# Refining a nanobody against a bacterial alpha/beta hydrolase

The target is a bacterial alpha/beta hydrolase; the sequence shown may be one domain of it.

Target sequence: MAESVSVLYCPGLDGNAREMEPVVELLPDHVRVEPFYYPTLPRVSFEELARLIAIRLQERPGGRRLLAGCSFGGAVAQMVALLQPGCLDGLFLVVTFNHEAEAFASMLGRAAVKVLPDFVLRPVTRALARWKLAGGLDEESNERFLKSITSVDPRLLAARLAMLKGFDVRARLGEIKIPVDVVYSSDDPISASPAQLEGWKRLPEGRVSGVKGGHVAQRQAPEDIARLLLAWIERVTGAK

Starting nanobody, numbered sequentially along the chain: EVQLVESGGGLVQAGGSLRLSCVASGIKGPIYGGAWYRQPPGNERDWVATIYGGTKYYADSVKGRFTVSRDNAKNTLYLQMNSLEPEDTATYYCWDDKYRIWGQGTLVTVSS

Co-folded model of the target and the binder:
Amino acid sequence: MAESVSVLYCPGLDGNAREMEPVVELLPDHVRVEPFYYPTLPRVSFEELARLIAIRLQERPGGRRLLAGCSFGGAVAQMVALLQPGCLDGLFLVVTFNHEAEAFASMLGRAAVKVLPDFVLRPVTRALARWKLAGGLDEESNERFLKSITSVDPRLLAARLAMLKGFDVRARLGEIKIPVDVVYSSDDPISASPAQLEGWKRLPEGRVSGVKGGHVAQRQAPEDIARLLLAWIERVTGAK
Amino acid sequence: EVQLVESGGGLVQAGGSLRLSCVASGIKGPIYGGAWYRQPPGNERDWVATIYGGTKYYADSVKGRFTVSRDNAKNTLYLQMNSLEPEDTATYYCWDDKYRIWGQGTLVTVSS
Repeated sequence: MAESVSVLYCPGLDGNAREMEPVVELLPDHVRVEPFYYPTLPRVSFEELARLIAIRLQERPGGRRLLAGCSFGGAVAQMVALLQPGCLDGLFLVVTFNHEAEAFASMLGRAAVKVLPDFVLRPVTRALARWKLAGGLDEESNERFLKSITSVDPRLLAARLAMLKGFDVRARLGEIKIPVDVVYSSDDPISASPAQLEGWKRLPEGRVSGVKGGHVAQRQAPEDIARLLLAWIERVTGAK
Repeated sequence: EVQLVESGGGLVQAGGSLRLSCVASGIKGPIYGGAWYRQPPGNERDWVATIYGGTKYYADSVKGRFTVSRDNAKNTLYLQMNSLEPEDTATYYCWDDKYRIWGQGTLVTVSS
């Protein structure tokens, strides 16, 4: 009988943990993925999110403390490892980055969301997300992603984007001594960029794998993501 | 189907109090975090308060006057509003980050 394993999962900018569902459906019953739902805050920092996530990890029964994150959530998960040392036993990063990607700098910032009404903000946010974030997505995945990102308060998106401004942990990746598995997506201009892939080489216990797909690889390659997630769990826990 | 239903709004004189409720139905597990927003007449929705785990957050305009809380046995979020001012007049909405849905709103009118 395999022992229960639980992974806390940090979703992307829109806070949509449902993008992980196709992967979760392929996992054995003893492996659970618990979403971390971001607090609704117009101003939030990596320090505050890391504190809240560390609390969630400690509220669980004993065993290994496993954290995963995708895109924005991958940046959050890296900052948890750096700002709350000793709270994690393993890190699983999907379609993410170790320093600010140009695509996020092009999205609407806090100044625009302060002065423009929602009926202008929503279609502009959708257009920018389609242009900058939806690369490599098939039409169905594109529509799901765009619907999800436009369903969130634009002021929350702007706050999360503000956290990414100047984000760069490359000089600190060597501090993350726990096993870190990184999954990039080959058609994703964000996670597959040469600069991002070069950065991961600084991880002392890093392992980097590619899957075929765009920025929402969990829907486009769920079998490959599930296989890599299970291999990472085995690497961290030693259990088969 | 997951739904959020706000209640407790009404007409109140300045200085008065109201308690808003947001009942969540069709959810799996307890509410860990949720938020209140308000939409004044002719304006956009503004964030009011958030409860997340054991932590509470407030907009500056309501800090000290409003209290957010929850009762997980009843799947309900609350907003206790004291020392109400005419500027607090708005339709109040709750939002759940897990299910990513809004309630239908409850109108609060604060008269001078």

Every structure and binding effect described here was computed; none was measured.

## Y32F and R100G

The first round made two replacements in the binder. Tyr32, in CDR1, packed on the target's Arg56. Arg100, in CDR3, packed on Asn16 and hydrogen-bonded to the side chains of Ser148 and Ser151 and to the backbone of Asp14 and Ser148.

The pair underperformed the parent in silico by a wide margin, so the starting design remained the parent. Phe32 still packed on Arg56, but Gly100 had no steady contact with the target. Binder residues Tyr37 and Glu44 also lost hydrogen bonds, to Asp153 and Asp118. Glycine has no side chain to replace arginine's polar contacts, a likely contributor, though the two edits were not separated.

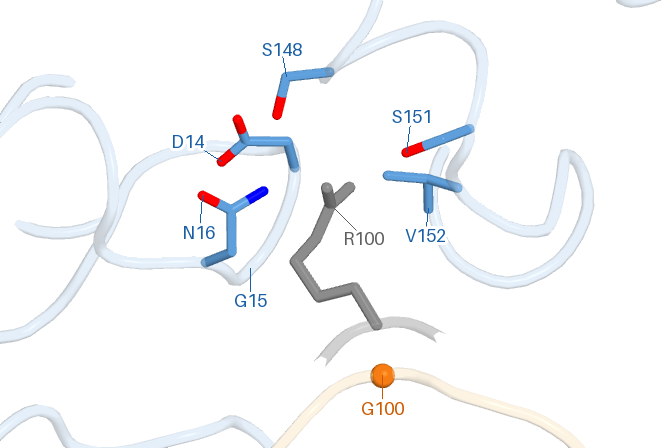
R100G beside the target's Asp14, Asn16, Ser148 and Ser151, with the old side chain gray, the new one orange and the target's residues blue. Each close-up shows one of several predicted models, with close polar atoms joined by dashes; the text counts only contacts that most of the models share.

## T50L and Y52G

Both replacements fell in CDR2. Thr50 hydrogen-bonded to the backbone of the target's Thr40 and packed on Thr40 and Leu41. Tyr52 packed on Phe36, Tyr37, Pro39 and Leu52, and hydrogen-bonded to the backbone of Tyr37.

Predicted affinity decreased sharply, and the parent stood. The model gave no pose reliable enough to read new contacts from. Leucine cannot make threonine's side-chain hydrogen bond and glycine cannot supply an aromatic surface, so either loss may have mattered.

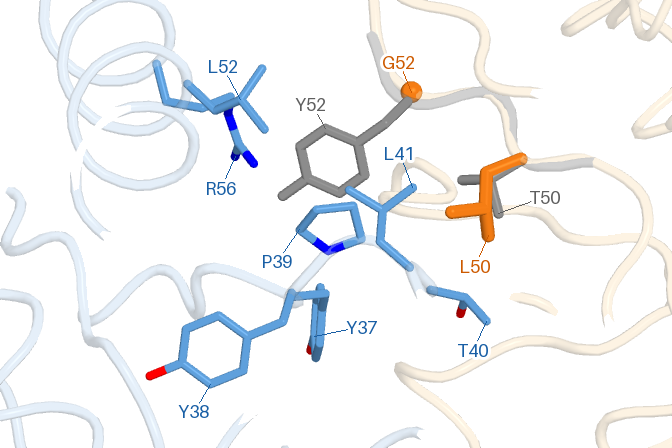
T50L and Y52G, laid onto the earlier design's pose, near the target's Tyr37, Pro39, Thr40 and Leu41.

## R100T

This round returned to Arg100, still carrying its contacts with Asp14, Asn16, Ser148 and Ser151, and tried a short polar side chain alone.

The replacement was expected to hurt binding, and was not kept. Thr100 packed on Asn16 and gained a hydrogen bond to the target's Arg18, but the contacts with Asp14 and both serines were gone. Elsewhere, the binder's Trp102 gained packing on Asp153, while Glu44 lost its contacts with Asp118. Threonine is probably too short to span what arginine had reached.

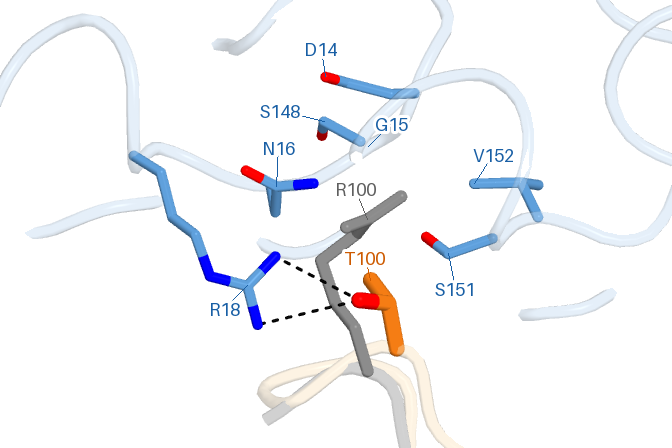
R100T near the target's Asp14, Asn16, Arg18, Ser148 and Ser151.

## Y52H

Here Tyr52, with its broad packing on Phe36, Tyr37, Pro39 and Leu52 and its hydrogen bond to the backbone of Tyr37, was exchanged for a smaller aromatic residue.

The variant outperformed the parent in silico, and His52 was carried forward. It kept the packing on Phe36 and Pro39 and the backbone hydrogen bond, but gave up packing on Tyr37 and Leu52. Fewer contacts do not themselves explain a gain; perhaps a smaller ring that is still polar simply suits this spot better.

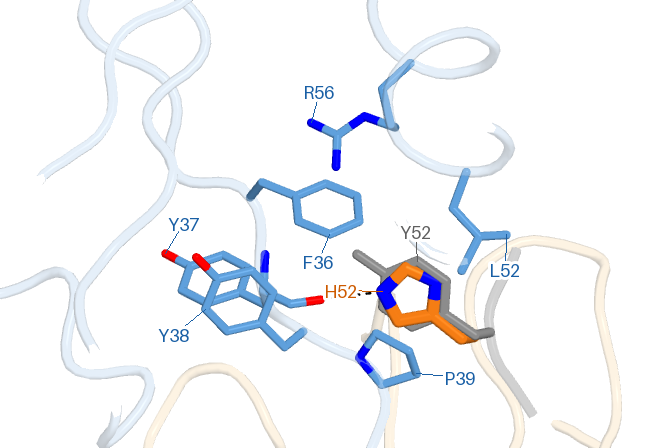
Y52H near the target's Phe36, Tyr37, Pro39 and Leu52.

## K98G

Lys98, in CDR3, packed on the target's Tyr37. Glycine removed its side chain.

Predicted affinity decreased, and Lys98 stayed. Gly98 made only marginal contact with Tyr37, consistent with the lysine chain having helped to cover that aromatic residue.

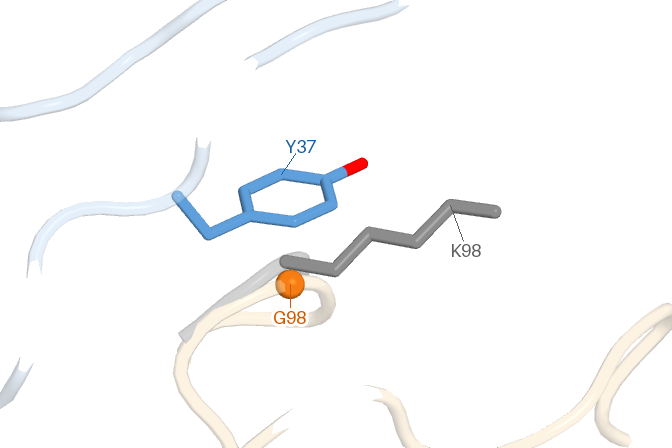
K98G beside the target's Tyr37.

## Y57V

Tyr57, in CDR2, packed on the target's Leu41 and Glu48 and hydrogen-bonded to Glu48. Valine is smaller and wholly nonpolar.

The replacement was expected to hurt binding badly, so the parent was unchanged. No dependable pose emerged to show what Val57 did. Valine can offer neither the hydrogen bond nor the aromatic surface, which may account for the drop.

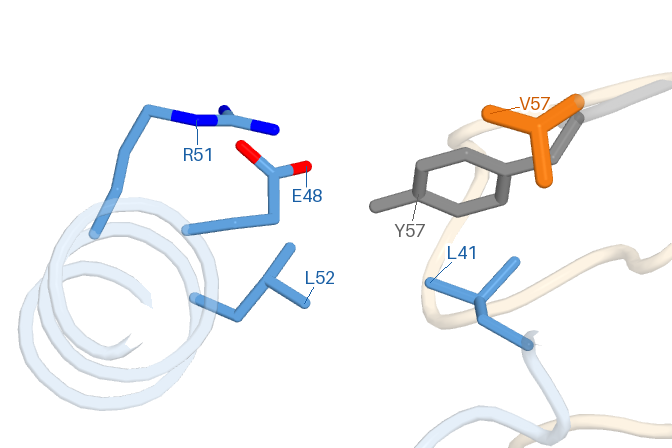
Y57V, laid onto the earlier design's pose, near the target's Leu41 and Glu48.

## D97R

Asp97, in CDR3, hydrogen-bonded to the target's Thr40. Arginine reversed its charge and made it much larger.

The variant underperformed the parent in silico by a large margin and was dropped. Its placement was too uncertain for contacts to be read. The added bulk and reversed charge may both have been poorly tolerated.

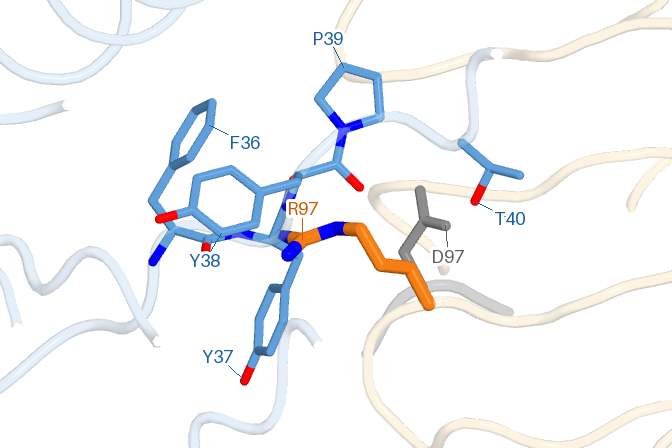
D97R, laid onto the earlier design's pose, near the target's Tyr37, Pro39 and Thr40.

## Y57Q and D97L

Two positions were revisited together: Tyr57, with its contacts to Leu41 and Glu48, and Asp97, with its hydrogen bond to Thr40. Glutamine kept polarity without the ring; leucine had no polar group.

Predicted affinity again decreased greatly, leaving the parent in place. With no trustworthy pose, the damage could not be divided between the two. Leucine's inability to hydrogen-bond through its side chain is one plausible cause, and the lost tyrosine ring another.

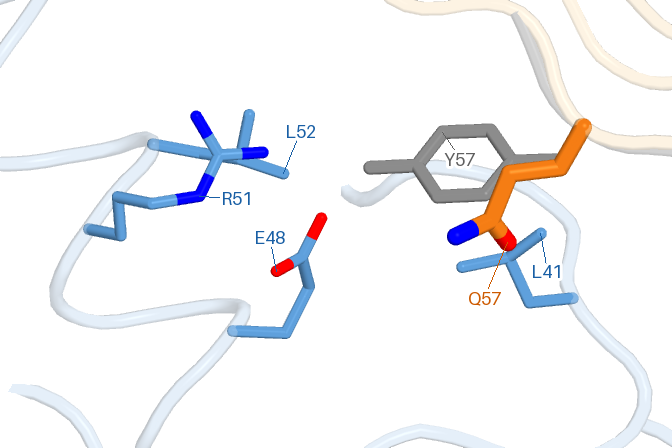
Y57Q, laid onto the earlier design's pose, near the target's Leu41 and Glu48.

## Y32D and K98S

Tyr32 still packed on the target's Arg56, and Lys98 on its Tyr37. The new aspartate placed a negative charge near that arginine, while serine shortened position 98.

Together the edits were expected to hurt binding, and neither was kept. Asp32 packed on Tyr37 instead of Arg56, so the opposite charges did not produce a recorded contact. Ser98 still packed on Tyr37, while the binder's Tyr57 lost its packing on Glu48. The smaller side chains may have covered the target less well, but the edits' effects cannot be separated.

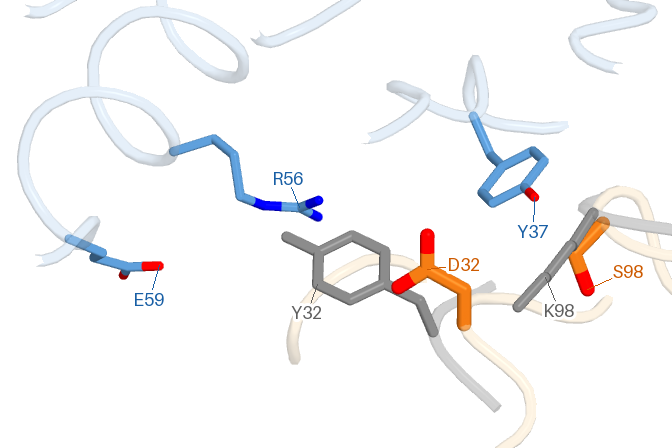
Y32D and K98S near the target's Tyr37, Arg56 and Glu59.

## R100Q

Arg100 still made its several contacts with Asp14, Asn16, Ser148 and Ser151. Glutamine is shorter and uncharged, but longer than threonine.

This variant outperformed the parent in silico, so Gln100 joined His52. Gln100 kept only the hydrogen bond to the backbone of Asp14. Nearby, Asp97 gained packing on Pro39 and a hydrogen bond to the backbone of Thr40; Trp47 lost its own hydrogen bond to that backbone, and Glu44 no longer sat close to the like-charged Asp118. Intermediate length and polarity without charge may suit this site.

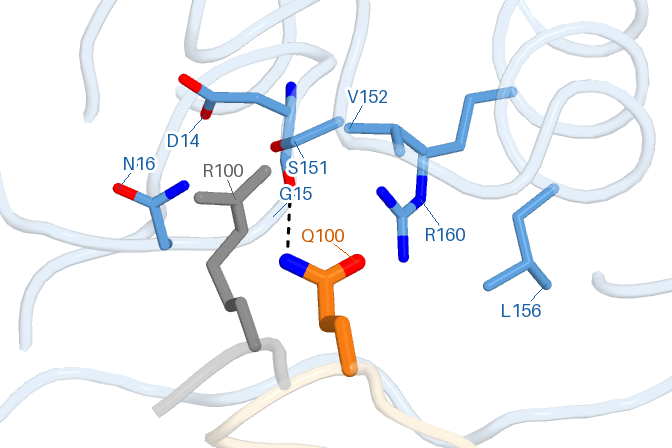
R100Q near the target's Asp14, Asn16 and Ser151.

## D97Q

In the new parent, Asp97 packed on the target's Pro39 and hydrogen-bonded to both the side chain and backbone of Thr40. Glutamine stayed polar but was longer and neutral.

Predicted affinity decreased, and Asp97 was retained. Gln97 turned its contacts to Tyr37, packing on it and hydrogen-bonding to its backbone. Trp47 regained its hydrogen bond to the backbone of Thr40, yet Glu44 again lay near Asp118. The aspartate's compact size may have mattered as much as its polarity.

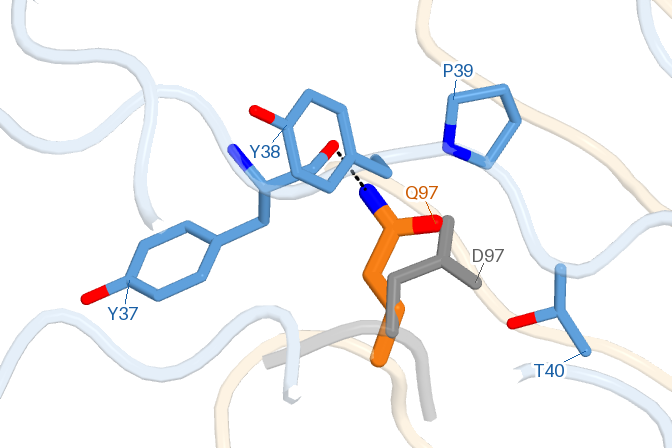
D97Q near the target's Tyr37, Pro39 and Thr40.

## Y32R

Tyr32 packed on the target's Arg56. This single replacement put a second arginine beside it.

The change was expected to hurt binding, so Tyr32 remained. Arg32 still packed on Arg56, but with like charges close together; the binder's Thr55 also lost packing on Leu52. Repulsion between the arginines is a likely reason.

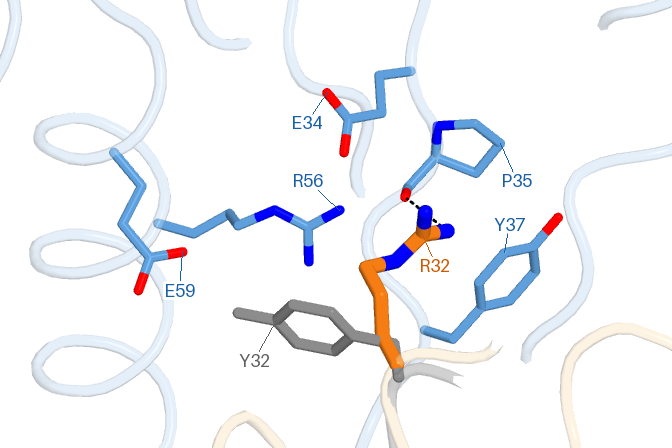
Y32R near the target's Tyr37 and Arg56.

## G33N and G53Y

Gly33, in CDR1, and Gly53, in CDR2, had no steady contact with the target. Asparagine brought a polar side chain to the first position, and tyrosine a large aromatic one to the second.

The pair outperformed the parent in silico, and both were carried forward. Asn33 packed on Tyr37 and hydrogen-bonded to the backbone of Tyr38 and to the backbone and side chain of Thr40. Tyr53 packed on Arg56. The pose shifted: the binder's Tyr32 moved from Arg56 to Tyr37, while its Tyr37 regained contacts with Asp153. New polar and aromatic contacts plausibly helped, but the gain belongs to the pair.

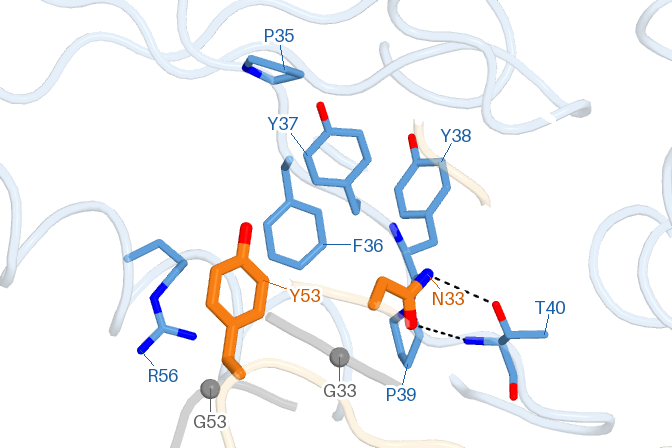
G33N and G53Y near the target's Tyr37, Tyr38, Thr40 and Arg56.

## N33T and T50P

Asn33 now had its packing on Tyr37 and hydrogen bonds to Tyr38 and Thr40. Thr50 packed on Thr40 and hydrogen-bonded to its backbone. Both were replaced.

Predicted affinity fell heavily, and the parent held. No pose was reliable enough to show the new contacts. Proline cannot make threonine's side-chain hydrogen bond, one possible cause, though the change at position 33 may have contributed.

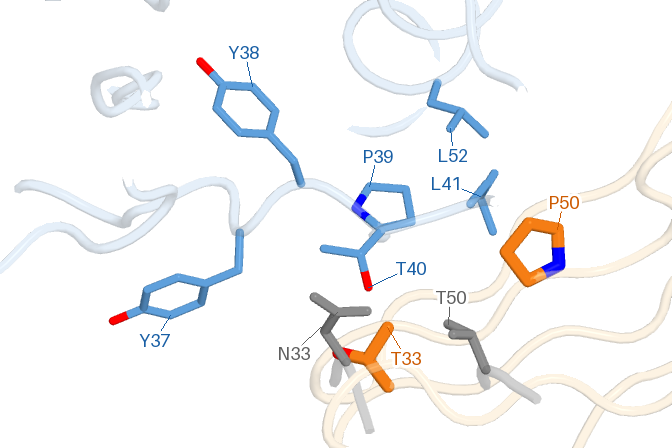
N33T and T50P near the target's Tyr37, Tyr38, Thr40 and Leu41.

## T50Q and D97I

Thr50 kept its packing and hydrogen bond at Thr40. After the pose shift, Asp97 made only marginal contacts around Asp14 and Tyr37 to Thr40. The replacements were a longer polar residue and a bulky nonpolar one.

The double variant underperformed the parent in silico by a wide margin and was rejected. Yet Gln50 packed on Pro39 and Thr40 and hydrogen-bonded to Thr40's side chain and backbone, and Ile97 packed on Tyr37 and Thr40. Asn33 lost hydrogen bonds to Tyr38's backbone and Thr40's side chain, but other contacts appeared, so the contacts do not clearly explain so large a drop.

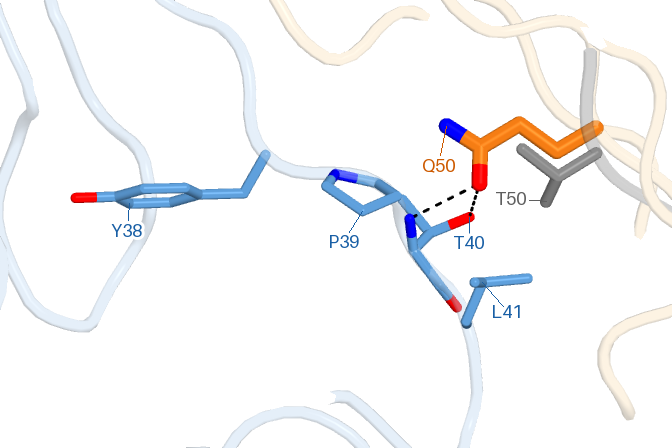
T50Q near the target's Pro39, Thr40 and Leu41.

## H52G

His52 packed on the target's Phe36 and Pro39 and hydrogen-bonded to the backbone of Tyr37. Glycine tested the position alone.

The replacement was expected to hurt binding severely, and His52 stayed. Gly52 made only slight contact with Pro39 and Leu52. Tyr53 gained packing on Phe36, and Asn33 shifted toward Tyr37 and Pro39, losing hydrogen bonds at Tyr38 and Thr40. These gains apparently did not make up for the missing polar ring.

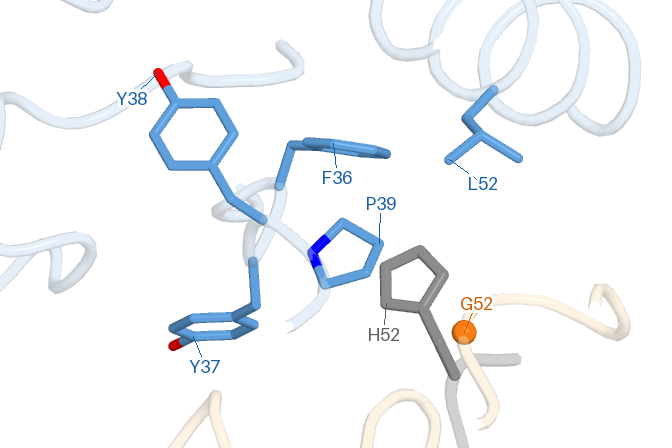
H52G near the target's Phe36, Tyr37 and Pro39.

## The final design

The best design was therefore the parent from the G33N and G53Y round, carrying Y52H, R100Q, G33N and G53Y. It outperformed the starting nanobody in silico by a large margin, with a confidently predicted interface.

Final nanobody: EVQLVESGGGLVQAGGSLRLSCVASGIKGPIYNGAWYRQPPGNERDWVATIHYGTKYYADSVKGRFTVSRDNAKNTLYLQMNSLEPEDTATYYCWDDKYQIWGQGTLVTVSS

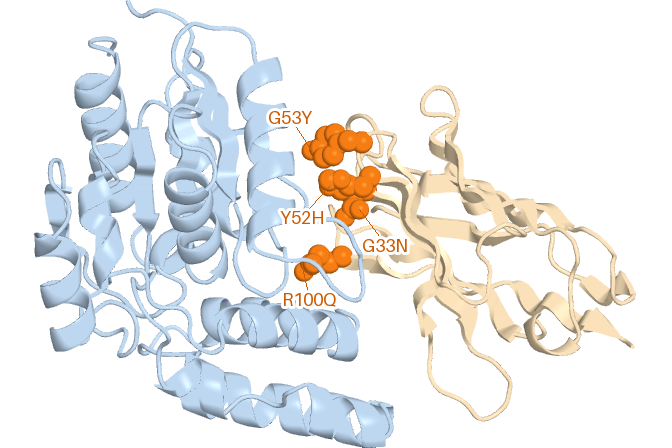
The whole final complex, with the target pale blue, the binder pale orange and the side chains that differ from the start shown as orange spheres.

## What this target wants from a binder

The predictions favor a binder that follows the target's loop from Phe36 to Pro42 with polar and aromatic side chains. Position 52 wants a ring that can also hydrogen-bond: histidine was favored over tyrosine, and glycine alone was strongly disfavored. Tyrosine is the best choice seen at 57, where valine alone failed badly. Asparagine at 33 and tyrosine at 53 look useful together, but their shares are unknown.

At 97, keep the small, acidic aspartate; glutamine and especially arginine were predicted to be worse. Threonine is the safest choice at 50, although every alternative there was tested alongside another edit. Lysine at 98 is favored over glycine as cover for the target's Tyr37.

Near Asp14 and Ser148, position 100 favors glutamine, a mid-length, neutral, polar residue, over arginine or the shorter threonine. At 32, keep tyrosine and avoid arginine, which meets the target's Arg56 with like charge; the evidence against phenylalanine and aspartate is confounded by their partner edits. Above all, the predictions warn against judging a replacement by its number of contacts: two favored changes, Y52H and R100Q, made fewer direct contacts than the residues they replaced.